The starting design was a 68-residue minibinder against a DUF5615 domain-containing protein from the Parcubacteria group.

Target sequence: MMKLQFLLDANISPETAIFLRSFGFEVKSLIEAGLGGINDAEVAKIAEREKRVIITFDLDFGEMYYFASKKKFGVMVLRFDDQRVETVNAVLKRFFETGRTVLTRRSRKLIILTETEMRIIE

Starting binder: QLREFLDRLMEYLRENGIEYTVDSVDEERNEAYLTVDSSEDDDVELYVRIYYDGDDLFLRVRPRRRSQ

Computed backbone of the complex, before any changes:
């Protein structure tokens, strides 16, 4: 009934795509797709067309969502001090173990995730 | 709102066989605390704080290794 699909921006490791798939998510990685060089507007078009939530380190997607959006796609912006893939996967795992249901009705929201907190912006 | 989200979270946890305890619910402050078993490590529990500030939902998750 609820289907969550992710689009990993080029600044997110393909290892995170592998991790998220092991959690049962449908995931597209721009790096795996050979699309690492496309710009933010092109990424947003893919996310809207394919109904995917973008995962990125890039704050510009938060600004794009906030100022240009009719909430056409969801964005999760990772605000981590440590961007190593091991840390990224550990934080995502922790939040998805308990907070996965947060996302099932919020697929078009802006989400800010830190190492300790998830904020869903309405 | 807090109660509606908490109901959905508890339904998700129950349907997936994840054990949890609702430690407190404060509807006036729009917050709840839960302790949730980690699905990966039987020795780890997750302390979960859920609260609303205006329309924004916040979820804090802190892992803790069980005491003996």
């Amino acid at each position: 009934m609820m289907k969550l699909q992710f689009l990993l921006d080029a600044n997110i490791s393909p290892e995170t795509a592998i991790f998220l798939r092991s959690f049962g998510f449908e995931v597209k990685s721009l790096i795996e797709a050979g699309l690492g060089g496309i710009n933010d507007a092109e990424v947003a078009k893919i996310a809207e067309r394919e109904k995917r939530v973008i995962i990125t380190f890039d704050l510009d997607f938060g600004e794009m969502y906030y100022f240009a959006s009719k909430k056409k796609f969801g964005v999760m912006v990772l605000r981590f001090d440590d961007q190593r893939v091991e840390t990224v996967n550990a934080v995502l795992k922790r939040f998805f173990e308990t907070g996965r249901t947060v996302l099932t009705r919020r697929s078009r929201k802006l989400i800010i995730l830190t190492e300790t907190e998830m904020r869903i912006i309405e | 709102q807090l109660r509606e989200f908490l109901d959905r979270l508890m339904e998700y946890l129950r349907e997936n066989g994840i054990e949890y305890t609702v430690d407190s619910v404060d509807e006036e402050r729009n917050e709840a605390y839960l302790t949730v078993d980690s699905s990966e490590d039987d020795d780890v529990e997750l302390y979960v704080r859920i609260y609303y500030d205006g329309d924004d939902l916040f979820l804090r998750v802190r892992p803790r290794r069980r005491s003996q």

The binder's fourth strand ran along the target strand E117 to I120, with binder L57 and L59 pairing backbone to backbone with target I120 and M118. Its first helix, middle strands and the loop around S39 lay against the target helix running from K93 to R105. All structures and binding effects here were computed from modelled interfaces, and none was measured. Edits always refer to the binder, while F23 and residues numbered 93 or higher belong to the target.

## Positions 59 and 61

Computationally, the binder carrying L to K at position 59 and V to T at position 61 bound less well than the start, which remained the working design. The mutant had no reliable pose. Both original side chains had rested on target F95, so putting charge and polarity against that ring may have been costly.

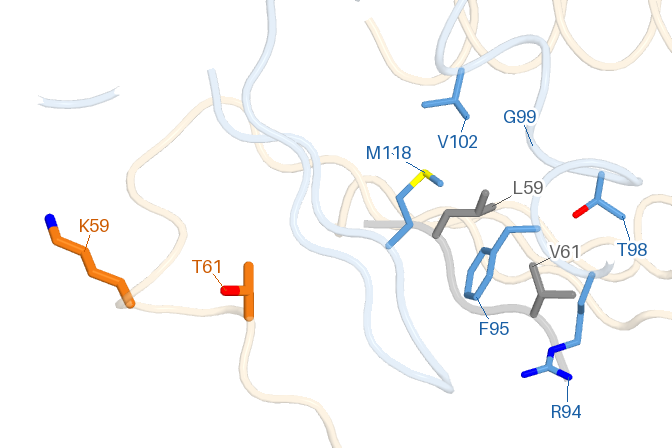
L59K and V61T are laid onto the earlier pose near target R94, F95 and M118, with old side chains gray, new ones orange and target residues blue. Each close-up shows one of several predicted models, with close polar atoms joined by dashes; a bond that most other predictions lack is treated as absent in the text.

## Positions 40, 51, 55 and 59

According to the structural model, E to D at position 40, Y to M at 51, D to L at 55 and L to A at 59 together decreased binding. The complex could not be placed with confidence. Alanine probably could not fill leucine's space beside target F95, though any of these edits could have contributed.

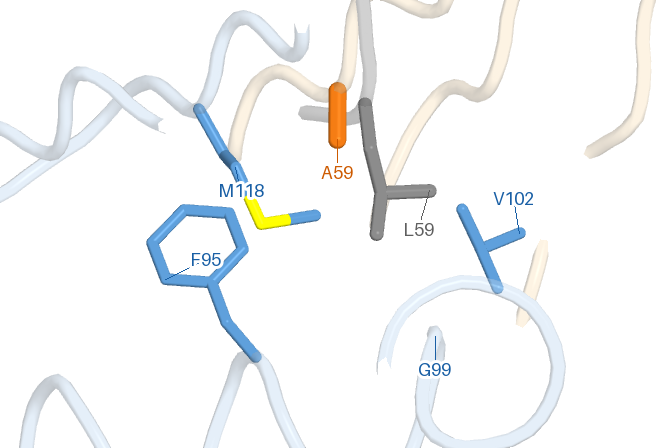
L59A is shown with target F95, V102 and M118.

## Position 63

The mutant with P to A at position 63 was a predicted equal of the working design. Proline had packed against target R94, whereas alanine only grazed it, and binder D56 picked up target I121. The proline contact seemed dispensable, but the edit was not kept.

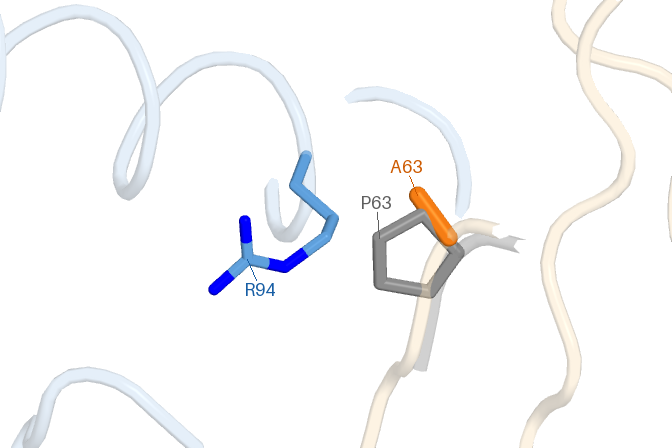
P63A is shown with target R94.

## Positions 9 and 59

With L to V at position 9 and L to M at 59, computed binding came out about level, leaving the working design unchanged. Position 9 remained marginal. Methionine kept the backbone bond to target M118 and leaned on T98 instead of F95, while binder L57 lost target V102. A similarly sized hydrophobic residue apparently sufficed at 59.

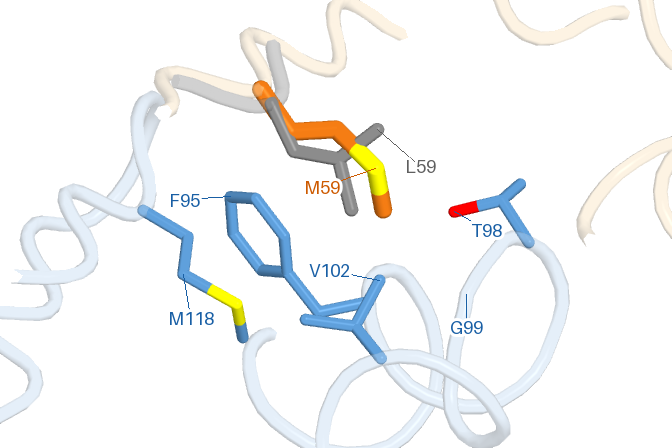
L59M is shown with target F95, T98 and M118.

## Positions 9, 40, 46 and 60

After L to I at position 9, E to Q at 40, L to E at 46 and R to K at 60, the binder showed a predicted loss in affinity. No dependable pose emerged. Binder L46 had packed on target E97, so a glutamate there might have been repelled, though it was not tested alone.

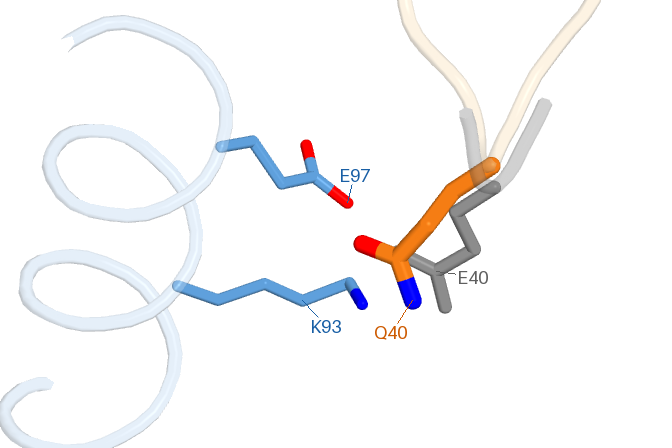
E40Q is shown with target K93 and E97.

## Positions 56 and 60

The binder carrying D to E at position 56 and R to K at 60 compared unfavorably with the working design in the calculation, and its placement was uncertain. Binder D56 had formed a salt bridge with target R119, and R60 another with target E117. Both charges were preserved, suggesting that reach or geometry mattered at one or both sites.

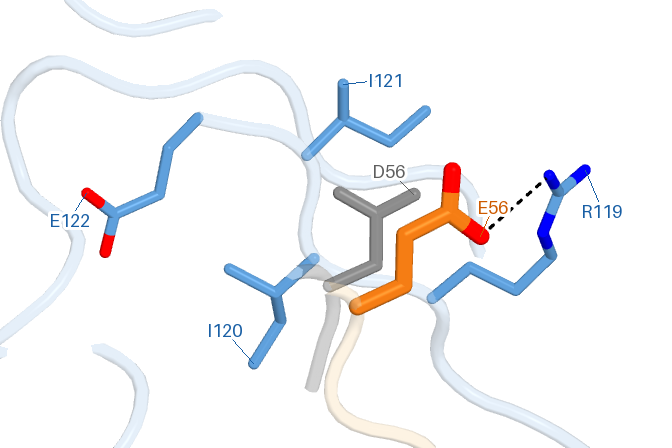
D56E is shown with target R119, I121 and E122.

## Positions 9 and 59 with branched side chains

In the model, L to V at position 9 and L to I at 59 left binding essentially unaffected, and neither was kept. Valine only brushed target T98. Isoleucine held the backbone bond to target M118 and packed against V102 and M118 instead of F95, again suggesting some freedom of hydrophobic shape at 59.

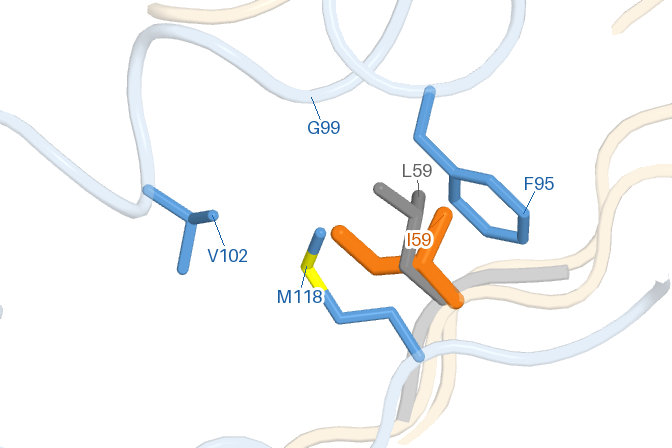
L59I is shown with target F95, V102 and M118.

## Positions 12 and 52

The mutant with Y to E at both positions 12 and 52 was computed to be an equivalent binder, and was set aside. Binder Y12 had lain on target R100 and T101, while glutamate kept only T101, adding a hydrogen bond to it. Position 52 lost its hydrogen bond to target R106. Neither tyrosine appeared essential.

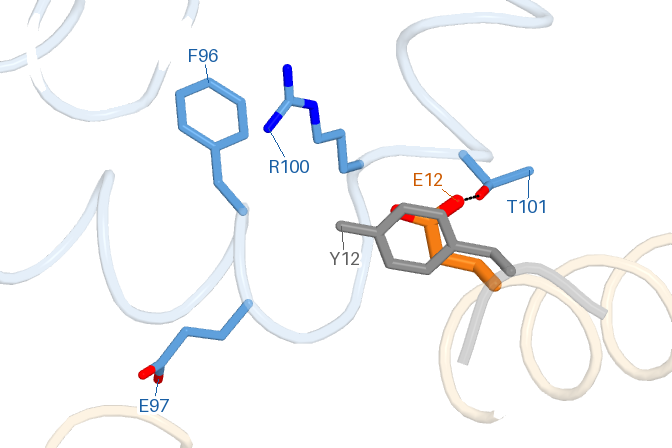
Y12E is shown with target R100 and T101.

## Position 60

With R to H at position 60, predicted binding was about equal, so arginine stayed. Histidine still packed on target E117, replacing the salt bridge with a hydrogen bond. A full positive charge therefore seemed unnecessary, although both lysine-bearing mutants had fared worse alongside other edits.

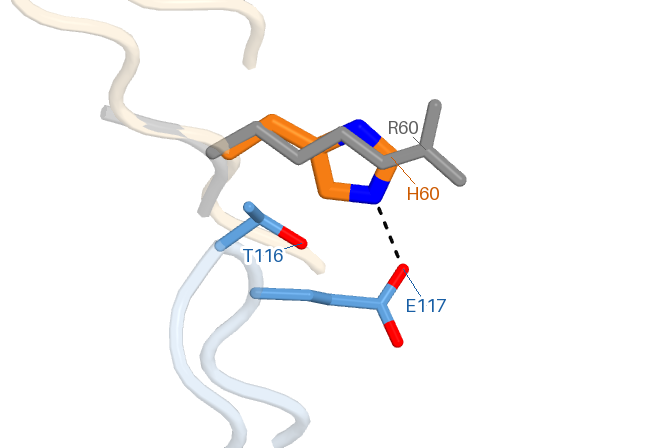
R60H is shown with target T116 and E117.

## Position 36

After V to E at position 36, modelled affinity fell and no convincing pose remained. Valine had packed against target T98. This lone edit suggested that the spot tolerated an acid poorly, perhaps because the charge was partly buried or lay near target E97.

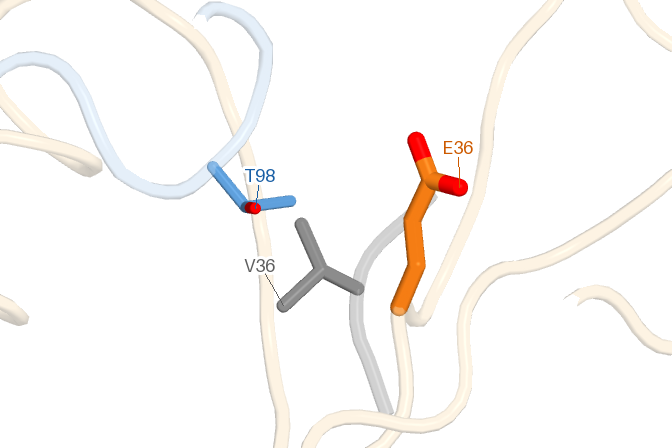
V36E is laid onto the earlier pose beside target T98.

## Positions 40 and 55

Computationally, the binder carrying E to Y at position 40 and D to G at 55 bound more favorably, and it became the working design. Binder E40 had touched target K93 while sitting close to the like charge of E97. Tyrosine removed that repulsion, spread across target F23, K93 and E97, and made a backbone hydrogen bond to E97. Glycine largely let go of target E122, and binder Y52 lost its bond to target R106. The tyrosine was the likelier source of the gain, though it was not isolated.

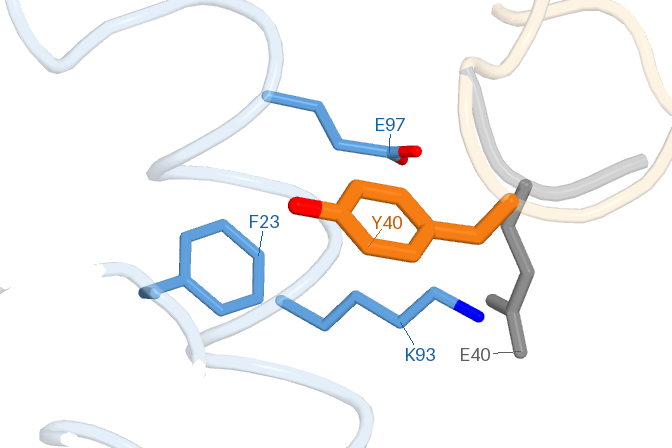
E40Y is shown with target F23, K93 and E97.

## Positions 57 and 58

According to the model, L to K at position 57 and F to N at 58 sharply decreased binding, leaving no trustworthy pose. Binder L57 had packed and paired with target I120, while F58 had covered target E117 and R119. Stripping both hydrophobic side chains plausibly undermined the strand pairing.

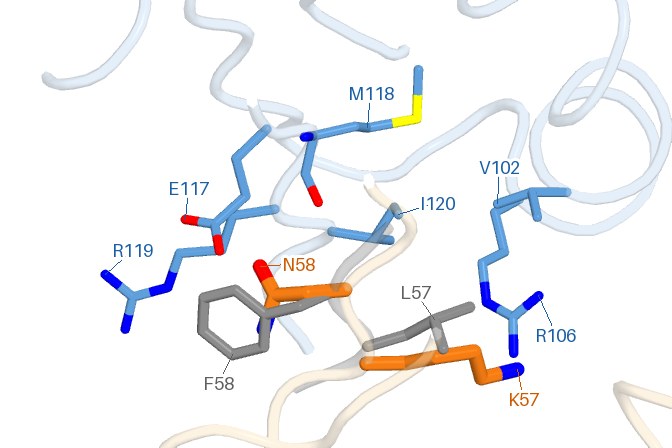
L57K and F58N are laid onto the earlier pose beside target E117 to I120.

## Position 8

The mutant with R to E at position 8 was a stronger predicted binder and became the working design. Arginine had crowded the like charge of target R105. Glutamate still packed there and formed a salt bridge with target R106, while binder D56 and L59 gained packing on target R119 and M118. With only one edit involved, this was good evidence that the basic patch favored an acid.

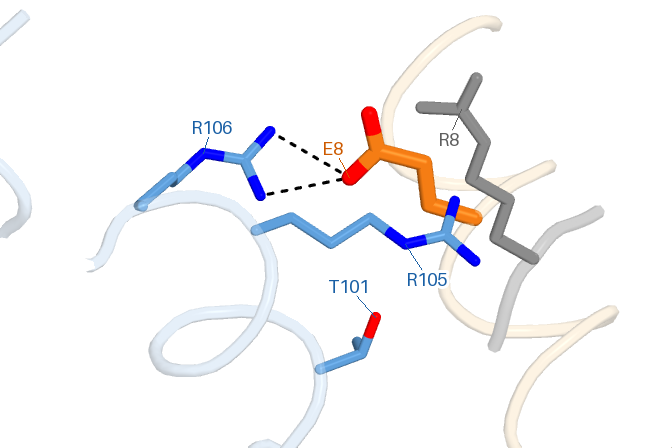
R8E is shown with target T101, R105 and R106.

## Positions 9, 12, 44 and 59

With L to P at position 9, Y to F at 12, V to I at 44 and L to I at 59, computed binding came out far weaker. Proline reached target V102, F12 kept R100 but lost T101, I44 stayed clear of the target, and I59 kept M118 but lost F95. These shifts hardly explained so large a drop. Since isoleucine at 59 had been tolerated earlier, proline disrupting the binder's first helix was the leading suspect.

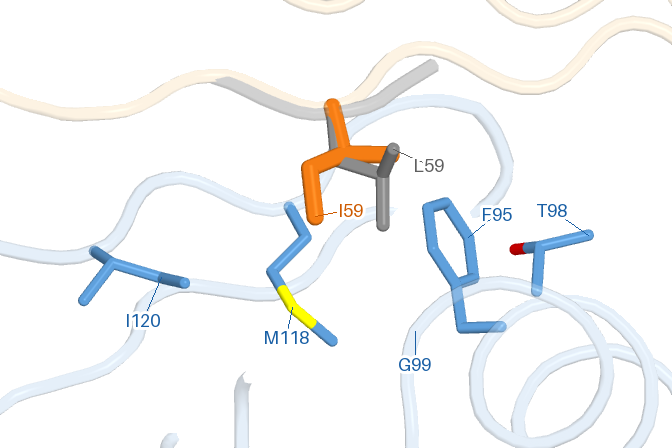
L59I is shown with target F95, M118 and I120.

## Positions 11 and 61

After E to S at position 11 and V to Y at 61, the binder showed a predicted drop in affinity. Serine gave up a faint contact with target R105. Tyrosine kept target R94 and gained packing and a backbone bond with T116, but left F95. Binder L46 and V48 also lost target T98, so the larger ring may have pried the sheet from the target helix.

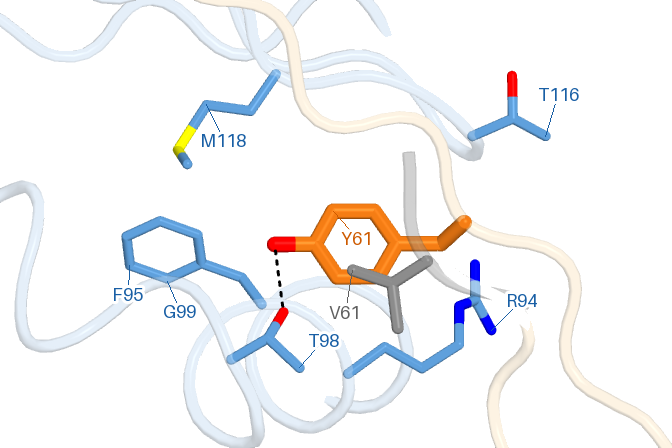
V61Y is shown with target R94, F95, T98 and T116.

## Positions 38 and 52

The binder carrying S to N at position 38 and Y to E at 52 bound far less favorably in the calculation. Serine's hydrogen bond to target E97 disappeared, as did the backbone bonds from binder S39 and Y40 and the packing of L46 on that residue. Position 52 lost only a glancing contact with target R106, and glutamate there had been tolerated before. The likelier cause was that asparagine unsettled the loop's grip on E97.

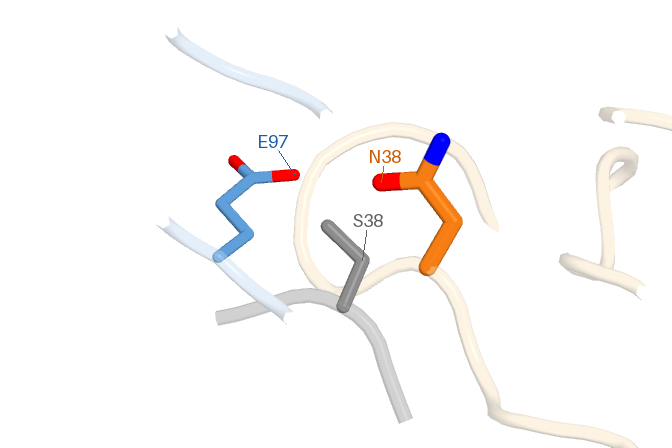
S38N is shown with target E97.

## Positions 13 and 46

According to the structural model, L to Y at position 13 and L to F at 46 greatly increased binding, and both were carried forward. Binder L13 had scarcely reached target E97, whereas tyrosine packed on target T98 and hydrogen-bonded to its backbone. Phenylalanine kept leucine's contacts with target E97 and T98 and added R94. Binder V61 gained target T98, although V36 lost it and L59 lost F95. The rings seemed to fill space along the target helix, but their separate contributions were unknown.

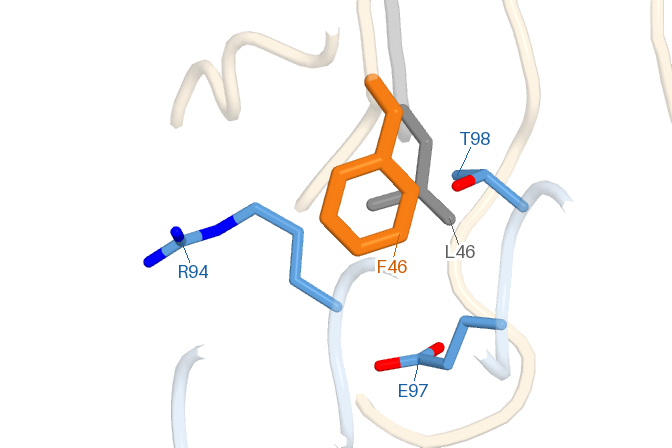
L46F is shown with target R94, E97 and T98.

## Positions 5, 7, 47 and 62

The mutant with F to V at position 5, D to E at 7, Y to A at 47 and R to I at 62 was predicted to bind more strongly, and became the working design. Valine largely withdrew from target V102, while binder L9 gained that contact and L57 reached target R106. Isoleucine at 62 added packing on target T116. Positions 7 and 47 had no lasting target contact before or after. Repacking might have explained the gain, but no single edit could be credited.

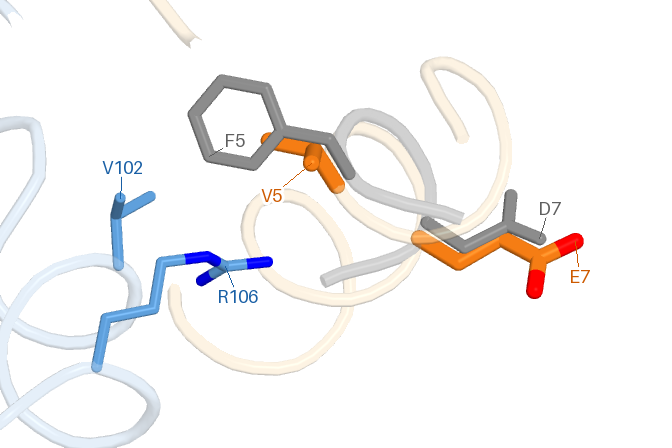
F5V and D7E are shown with target V102 and R106.

## Positions 12 and 39

With Y to E at position 12 and S to A at 39, predicted binding was about unchanged, and neither edit was kept. Glutamate still packed on target R100 and T101, adding a hydrogen bond to the backbone of T101. Alanine preserved the bond to target E97, which came from the binder's backbone and so needed no hydroxyl.

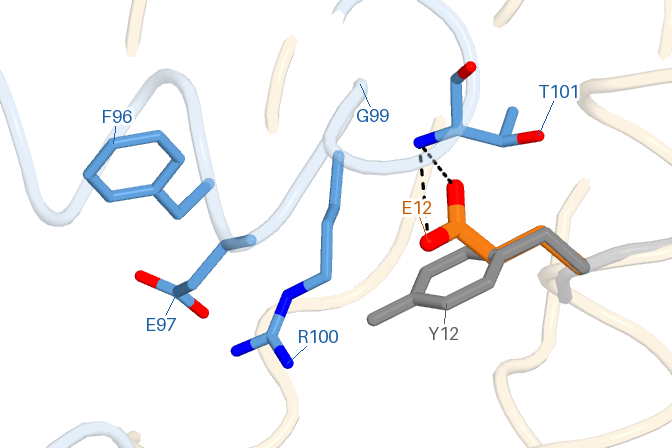
Y12E is shown with target R100 and T101.

## What the target favored

The best design was the one completed by the edits at positions 5, 7, 47 and 62, and it also carried the earlier kept edits at 8, 13, 40, 46 and 55. Its modelled interface was confident, and its predicted binding far exceeded the start's.

Final binder: QLREVLEELMEYYRENGIEYTVDSVDEERNEAYLTVDSSYDDDVEFAVRIYYDGGDLFLRVIPRRRSQ

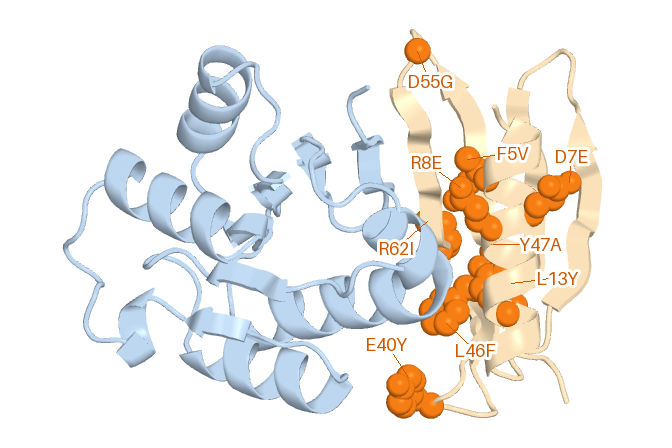
The final complex is shown with the target pale blue, the binder pale orange and side chains differing from the start as orange spheres.

Along the target strand, the predictions favored backbone pairing through binder positions 57, 59 and 61, with hydrophobic side chains from 57 to 59 and a compact valine at 61. Leucine, methionine or isoleucine could serve at 59. Aspartate at 56 suited target R119, and arginine or histidine at 60 suited target E117.

Along the target helix, they favored serine at binder position 38 to hold target E97, and an acid at 8 facing target R105 and R106. Aromatic rings at 13, 40 and 46, covering target F23, K93, R94, E97 and T98, all arrived in improved mutants, though never as lone edits. Positions 12, 39 and 63 were forgiving.

The clearest things to avoid were arginine at 8 and glutamate at 36. On evidence from combined edits, the predictions also disfavored polar or charged replacements from 57 to 59, alanine at 59, tyrosine at 61, asparagine at 38 and proline in the binder's first helix.